The target is the OCT domain of the GTPase Obg from Kocuria rhizophila. Its site combines an exposed strand edge, a hydrophobic pocket between helix and sheet, and a rim of mostly acidic side chains. Every structure and every change in binding described here is predicted by computation, not measured.

Target sequence: RRGRDRREFVITREDRAEEPLYHVRGEKPERWVLQTDFNNDEAVGYLADRFAKLGIEDELFRIGAKPGNAVLIGPEENGVVFDWEP

Starting minibinder, 64 residues: QPPPGWYYYPGPQPAVIIKYGLKQDVGEENAKEEAAEELGISEEEFEELYEEFMEERRERRAAQ

Predicted structure:
């Protein structure tokens, strides 16, 4: 498989002492996060819509994520952390 | 402020806290020292931030 993977992102579940962490990696979600002004609530809303359209929420549901679980998007050293509250 | 379905944690602290938790779970030596150094604070201050972060998350989730 050369070039872009059909899956535009990967989510891995990482078990932690108190709760699981869901770690999202992918060119589009990482770029969208880096381009978002998080001081702007409208921009954050648009980001959420993009995640939904890309299928991130569907995948989180499929692998067992629950409301309130932590989601890290991007590399561990400078990724952005959210709580997912569908 | 209405919830958008994705609650954003501002600043570099949440990413550092997550990295620390992962390293601690696998027993990595110096994980706390590295996390504290990244934030420019003492290890004791980092422990307090970590516990506050986790406590706030537990409380917010319980209020749902």
């Amino acid at each position: 498989r050369r070039g872009r993977d059909r899956r535009e992102f990967v989510i891995t579940r990482e078990d932690r002492a108190e709760e699981p962490l869901y770690h999202v990696r992918g060119e589009k979600p990482e770029r969208w996060v880096l381009q978002t002004d998080f001081n702007n609530d409208e921009a954050v809303g648009y980001l959420a819509d993009r995640f939904a359209k890309l299928g991130i929420e569907d995948e989180l549901f499929r692998i067992g994520a629950k409301p309130g679980n932590a989601v890290l998007i991007g590399p561990e050293e400078n990724g952005v952390v959210f709580d997912w509250e569908p | 402020q209405p919830p958008p379905g994705w609650y954003y944690y501002p600043g570099p602290q949440p990413a550092v806290i997550i990295k620390y938790g992962l390293k601690q779970d696998v027993g990595e030596e110096n994980a706390k020292e590295e996390a504290a150094e990244e934030l420019g604070i003492s290890e004791e201050e980092f422990e307090e931030l970590y516990e506050e972060f986790m406590e706030e998350r537990r409380e917010r989730r319980a209020a749902q």

The binder's G5, Y7 and Y9 form backbone hydrogen bonds with target E85, D83 and V81, while its W6 sits in the pocket. Binder helix 1 lies against target R16, L21 and V81, and arginines on helix 3 pair with target E19, D83 and E85. Each design makes one substitution in the parent sequence, meaning the best binder so far.

Q: Binder G5, in a loop, forms a backbone hydrogen bond with target E85. Does predicted binding rise after G5H?

A: No, it stays about flat, and the parent sequence keeps glycine. Histidine preserves the bond and rests against target E85 and P86, but this extra contact apparently adds little.

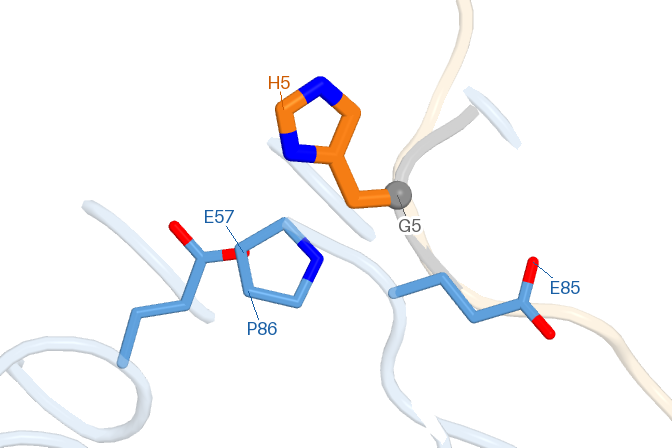
G5H beside target E57, E85 and P86, with the old side chain in gray, the new one in orange and target residues in blue. Dashes in these pictures mark polar contacts in a single prediction; the description keeps to bonds found in a majority of the models.

Q: Binder L22, on helix 1, lies against target R16 and L21. In what direction, if any, would L22V move binding?

A: Sharply upward in the prediction, so V22 enters the parent sequence. Valine keeps both neighbors and adds target E14. Binder K19 gains a salt bridge to E14 and contact with target L72, and binder D25 hydrogen-bonds to the backbone of target A17. The shorter hydrophobic side chain may let the helix settle more snugly.

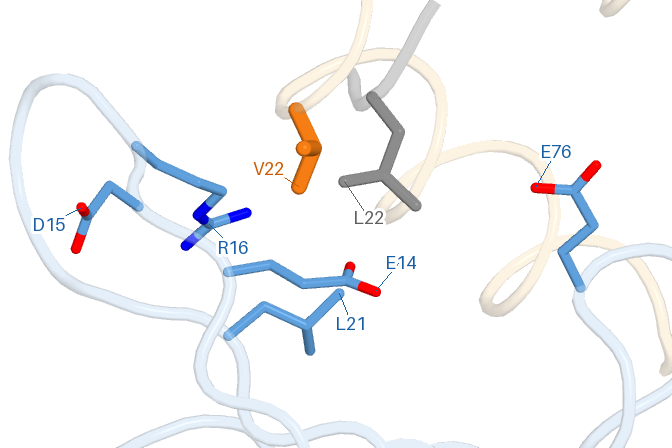
L22V with target E14, R16 and L21.

Q: Binder V22 now touches target E14, R16 and L21. Relative to the parent sequence, is V22R a tighter or a looser binder?

A: Looser, as modelled, so valine stays. Arginine forms a salt bridge with target E14, but binder K19 loses its own. The new positive charge also sits near target R16, so the design probably just trades one bridge for another while adding repulsion.

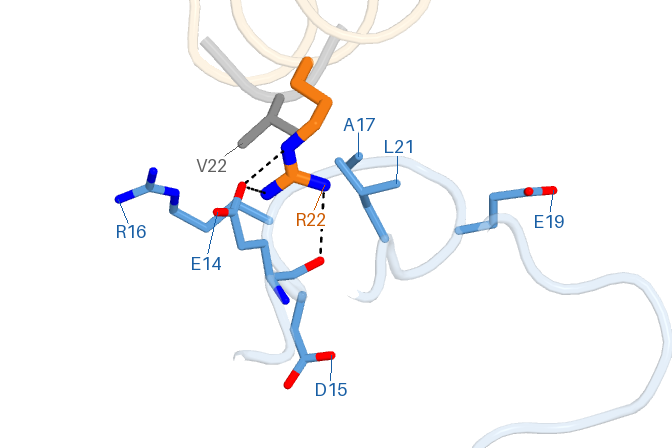
V22R with target E14, R16 and L21.

Q: Binder I18, on helix 1, meets target R16, L21 and A70. Would I18L make a stronger or a weaker candidate?

A: Much stronger, the prediction suggests, and L18 is carried forward. Leucine contacts target L21 and V81, and binder K19 now reaches L21 too, although binder D25 lets go of target A17. Since the two side chains are the same size, the gain likely comes from shape: leucine branches farther from the backbone and also favors helices.

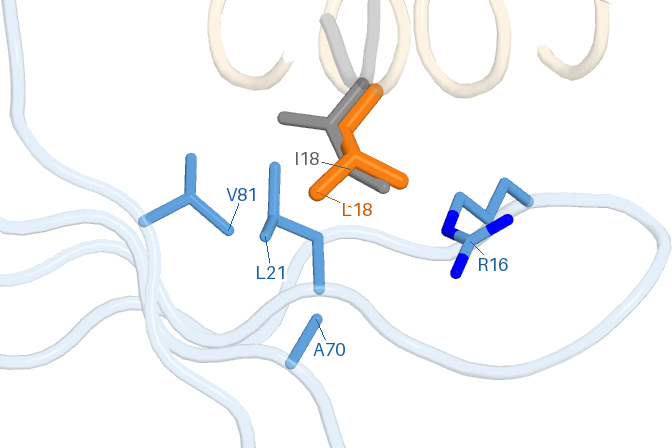
I18L among target R16, L21, A70 and V81.

Q: Binder W6, on the strand, nestles among target A48, F51, I56, L60, V71, F82 and W84 and hydrogen-bonds to target E57. Does W6H undermine what the parent sequence does well?

A: Yes, predicted binding weakens, and tryptophan remains. Histidine keeps target E57, F82 and W84 and bonds to the backbone of target E85, but loses the rest of the pocket. Binder G5 also loses its backbone bond. The smaller, more polar ring probably leaves the pocket underfilled.

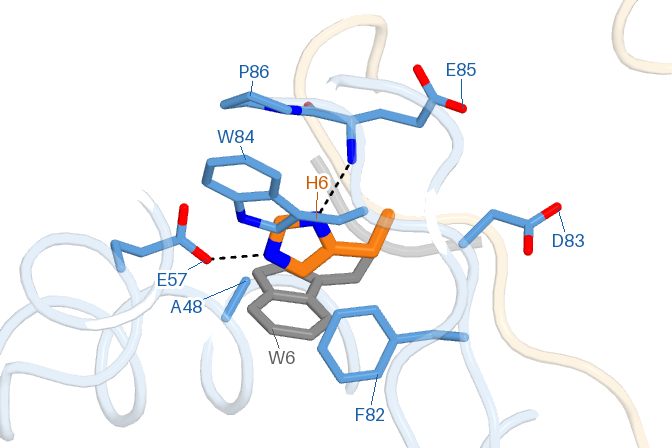
W6H with target A48, E57, F82, W84 and E85.

Q: Binder W6 thus still spans the pocket and bonds to target E57. In which direction does W6D push binding?

A: Steeply downward in the model, and the design is set aside. Aspartate touches target F82 and W84 and bonds to the E85 backbone, but the E57 bond disappears, as does binder G5's pairing. A short, negative side chain seems poorly suited to a greasy pocket with an acidic rim.

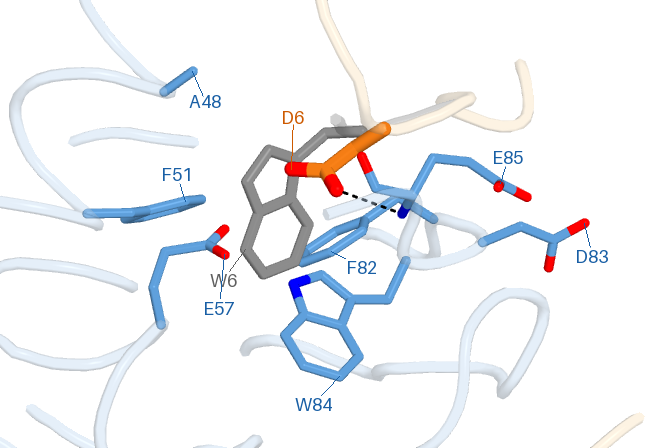
W6D with target F51, E57, F82, W84 and E85.

Q: Binder L18 rests on the hydrophobic pair of target L21 and V81. Does predicted binding rise after L18Y?

A: No, it falls a long way, so leucine stays. This design cannot be placed reliably on the target, leaving no contacts to interpret. Tyrosine may simply be too bulky for a space that accepts leucine and isoleucine.

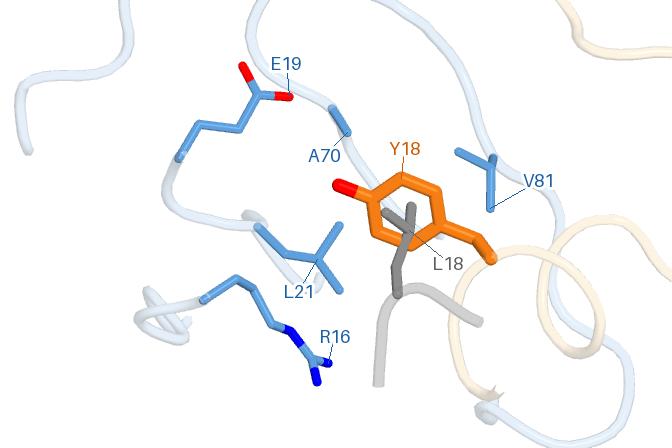
L18Y with target R16, L21, A70 and V81.

Q: Binder R61, on helix 3, forms a salt bridge with target E19. In what direction, if any, would R61N move binding?

A: Downward, by computation, and the parent sequence is unchanged. Asparagine only grazes target E19 and G68. It is shorter and uncharged, so the missing salt bridge is the likely cost.

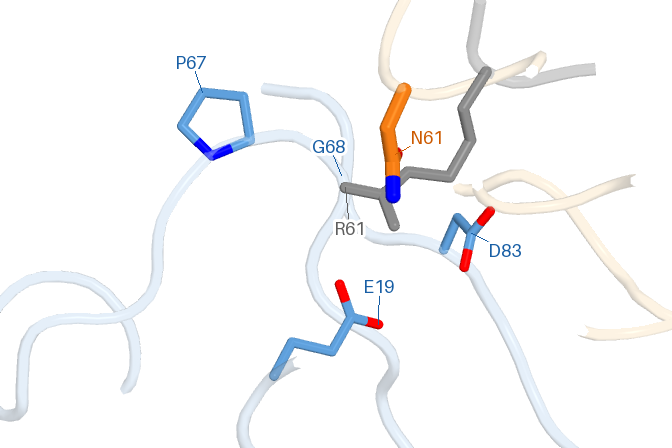
R61N near target E19 and G68.

Q: Binder R60, also on helix 3, leans on target D83 and forms salt bridges with both D83 and E85. Is R60K a tighter or a looser binder than the parent sequence?

A: Far looser in the prediction, so arginine is retained. Lysine bridges only to target D83, and contacts elsewhere shift. The charge is the same, which suggests that arginine's broad guanidinium group is what allows this position to engage both acids.

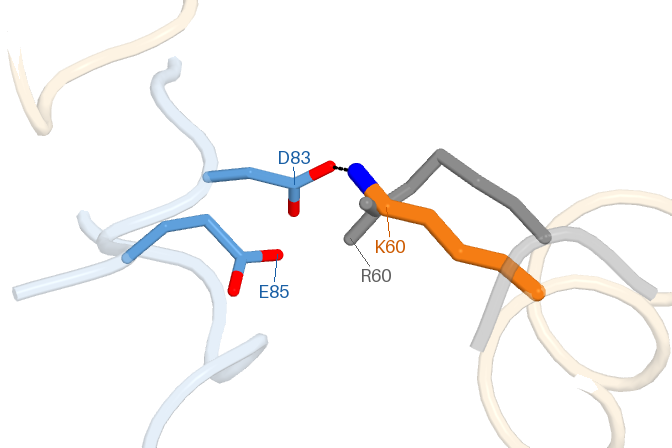
R60K with target D83 and E85, the old binder laid onto the new pose.

Q: Binder Y7, on the strand, pairs with target D83 through its backbone. Would Y7F make a stronger or a weaker candidate?

A: Neither; predicted binding is about equivalent, and tyrosine stays. Phenylalanine makes the same backbone bond, so the tyrosine hydroxyl appears to contribute little.

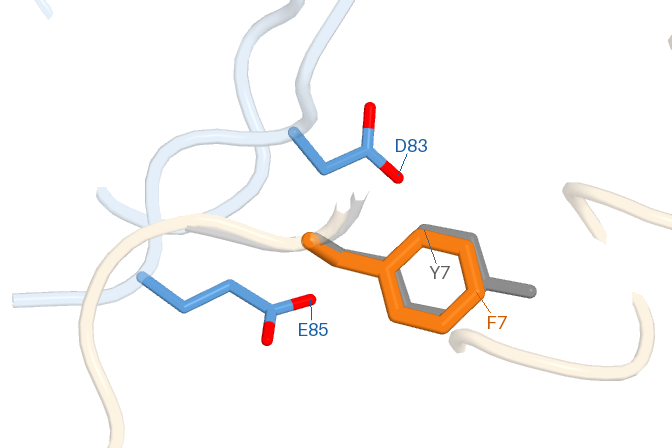
Y7F beside target D83 and E85.

Q: Binder K19, on helix 1, forms a salt bridge with target E14 and lies along target L21, L72 and E76. Does K19A undermine the parent sequence's hold?

A: Yes, the modelled hold weakens, and lysine is kept. Of those contacts, alanine retains only target E76. Lysine probably does two jobs here, pairing its charged tip with an acid while its hydrocarbon stem covers the leucines.

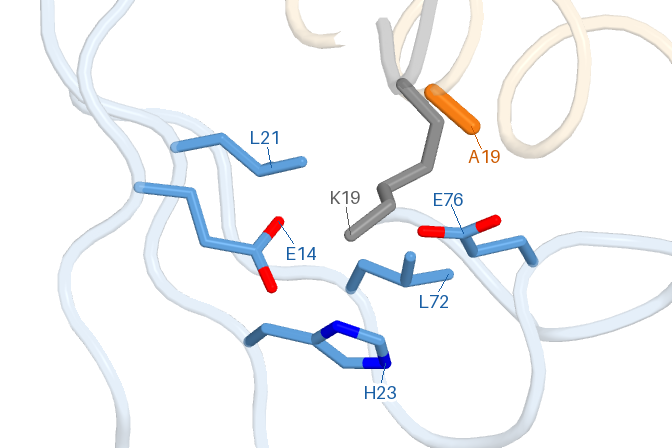
K19A with target E14, L21, L72 and E76.

Q: Binder V22 contacts target E14, R16 and L21, now with binder L18 one helical turn away. In which direction does V22L push binding?

A: Strongly downward, as computed, so V22 remains. Leucine touches target E14 and R16 but misses L21, and binder K19 loses its salt bridge. Valine is thus preferred with either residue at binder position 18, plausibly because a longer side chain disturbs the seating of the helix.

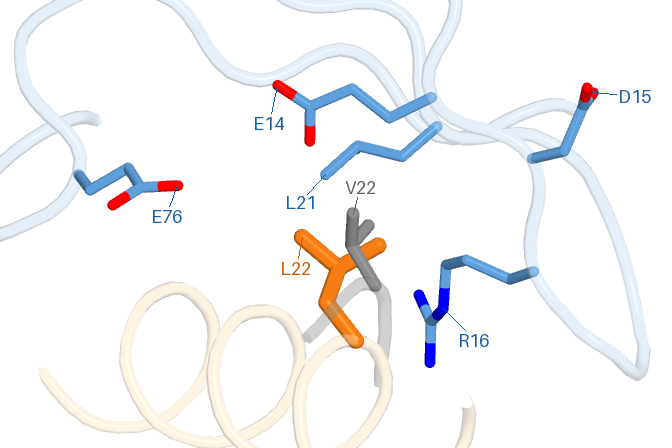
V22L with target E14, R16 and L21.

Q: Binder W6 buries its ring in the hydrophobic pocket, with acidic target E57 as its hydrogen-bond partner. Does predicted binding rise after W6R?

A: No, it drops heavily, and tryptophan stays. No trustworthy bound arrangement emerges, so the reason is conjecture. Arginine could in principle pair with target E57, but it lacks the broad nonpolar face that the pocket seems to need.

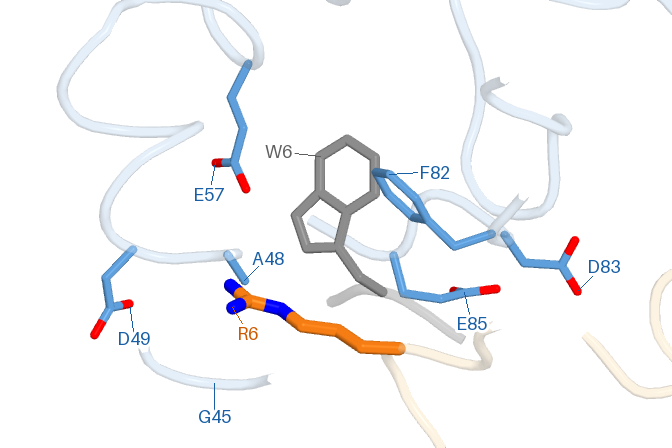
W6R with target A48, D49, E57 and F82.

Q: Binder E38, on helix 2, touches target E77. In what direction, if any, would E38H move binding?

A: In neither direction; predicted binding stays roughly put, and the parent sequence keeps glutamate. Histidine finds no lasting contact with the target, which suggests that this position is peripheral.

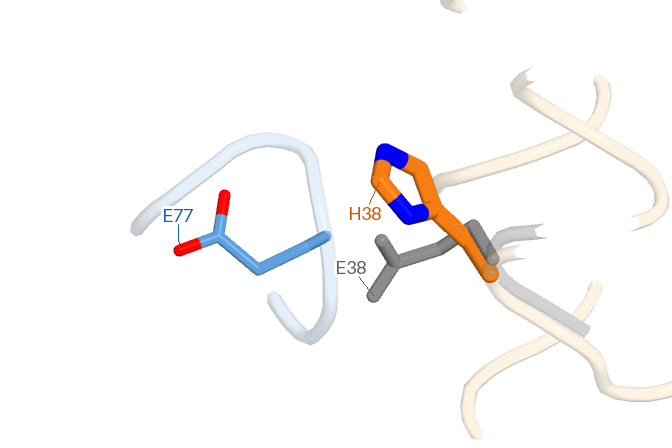
E38H near target E77.

Q: Binder V22 offers a small nonpolar surface to target E14, R16 and L21. Relative to the parent sequence, is V22S tighter or looser?

A: Much looser in the model, so it is not adopted. Serine hydrogen-bonds to target E14 and still meets R16, but both it and binder K19 lose target L21. Being small is apparently not enough, and the new polar bond does not seem to repay the lost hydrophobic contact.

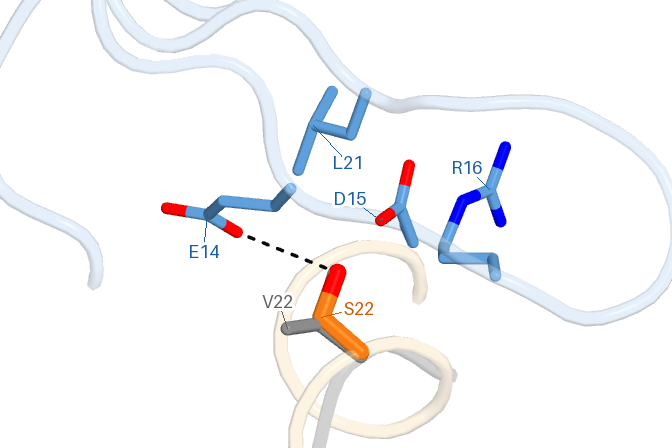
V22S with target E14, R16 and L21.

Q: Binder K23, on helix 1, forms a salt bridge with target E76. Would K23R make a stronger or a weaker candidate?

A: Weaker, according to the prediction, and lysine remains. Arginine carries the same charge yet makes no stable contact with the target. Its longer, flatter shape may fit this spacing less well.

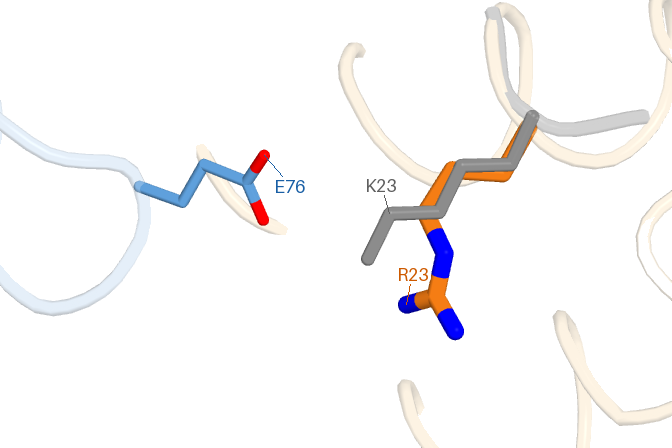
K23R near target E76.

Q: Binder D25, on helix 1, sits against target D15 and R16. Does D25A undermine what the parent sequence already achieves?

A: No, predicted binding improves, and A25 joins the parent sequence. Alanine keeps target R16 and no longer touches D15. Removing a negative charge from beside that aspartate may ease repulsion, and alanine also favors helices more than aspartate does, though the contacts cannot separate these explanations.

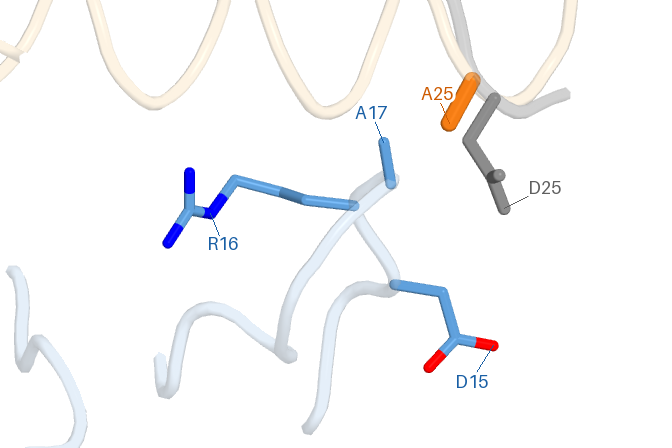
D25A with target D15, R16 and A17.

The best design overall carries I18L, V22 from the L22V substitution, and D25A. It is predicted to bind far better than the starting design, and its interface is modelled with confidence.

Final sequence: QPPPGWYYYPGPQPAVILKYGVKQAVGEENAKEEAAEELGISEEEFEELYEEFMEERRERRAAQ

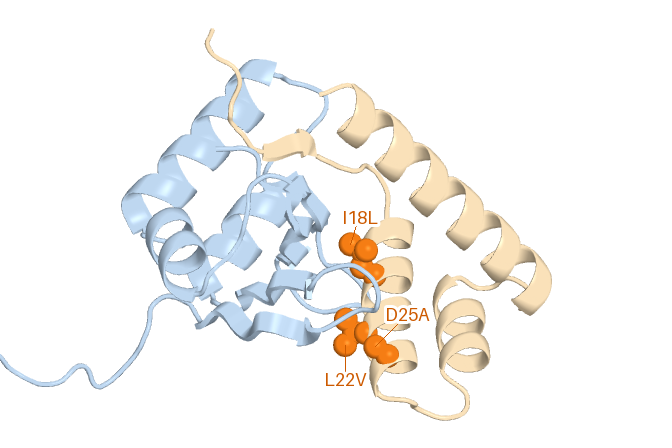
The whole final complex, with the target in pale blue, the binder in pale orange and side chains that differ from the start as orange spheres.

Against this target, the predictions favor a binder strand that pairs with the backbone of target V81, D83 and E85 and places a large aromatic side chain, W6, in the pocket. Histidine is a poorer filling, and aspartate and arginine are far poorer. Binder Y8 and Y9 add aromatic contacts, though neither is varied here. Binder positions 5, 7 and 38 each tolerate the one substitution tried.

On helix 1, the predictions favor closely fitted aliphatic side chains around target L21: leucine at binder position 18 and valine at 22. Avoid tyrosine at 18, and longer or polar side chains at 22. Binder K19 and K23 supply positive charge for target E14 and E76, while alanine is preferred to aspartate at binder position 25.

On helix 3, they favor arginines facing the target's acids, with binder R60 spanning target D83 and E85 and binder R61 reaching target E19. Binder R57, also unvaried, bridges to target E19 and D83. Avoid treating lysine and arginine as interchangeable, since the swaps at binder positions 23 and 60 both keep the charge and still lower predicted binding.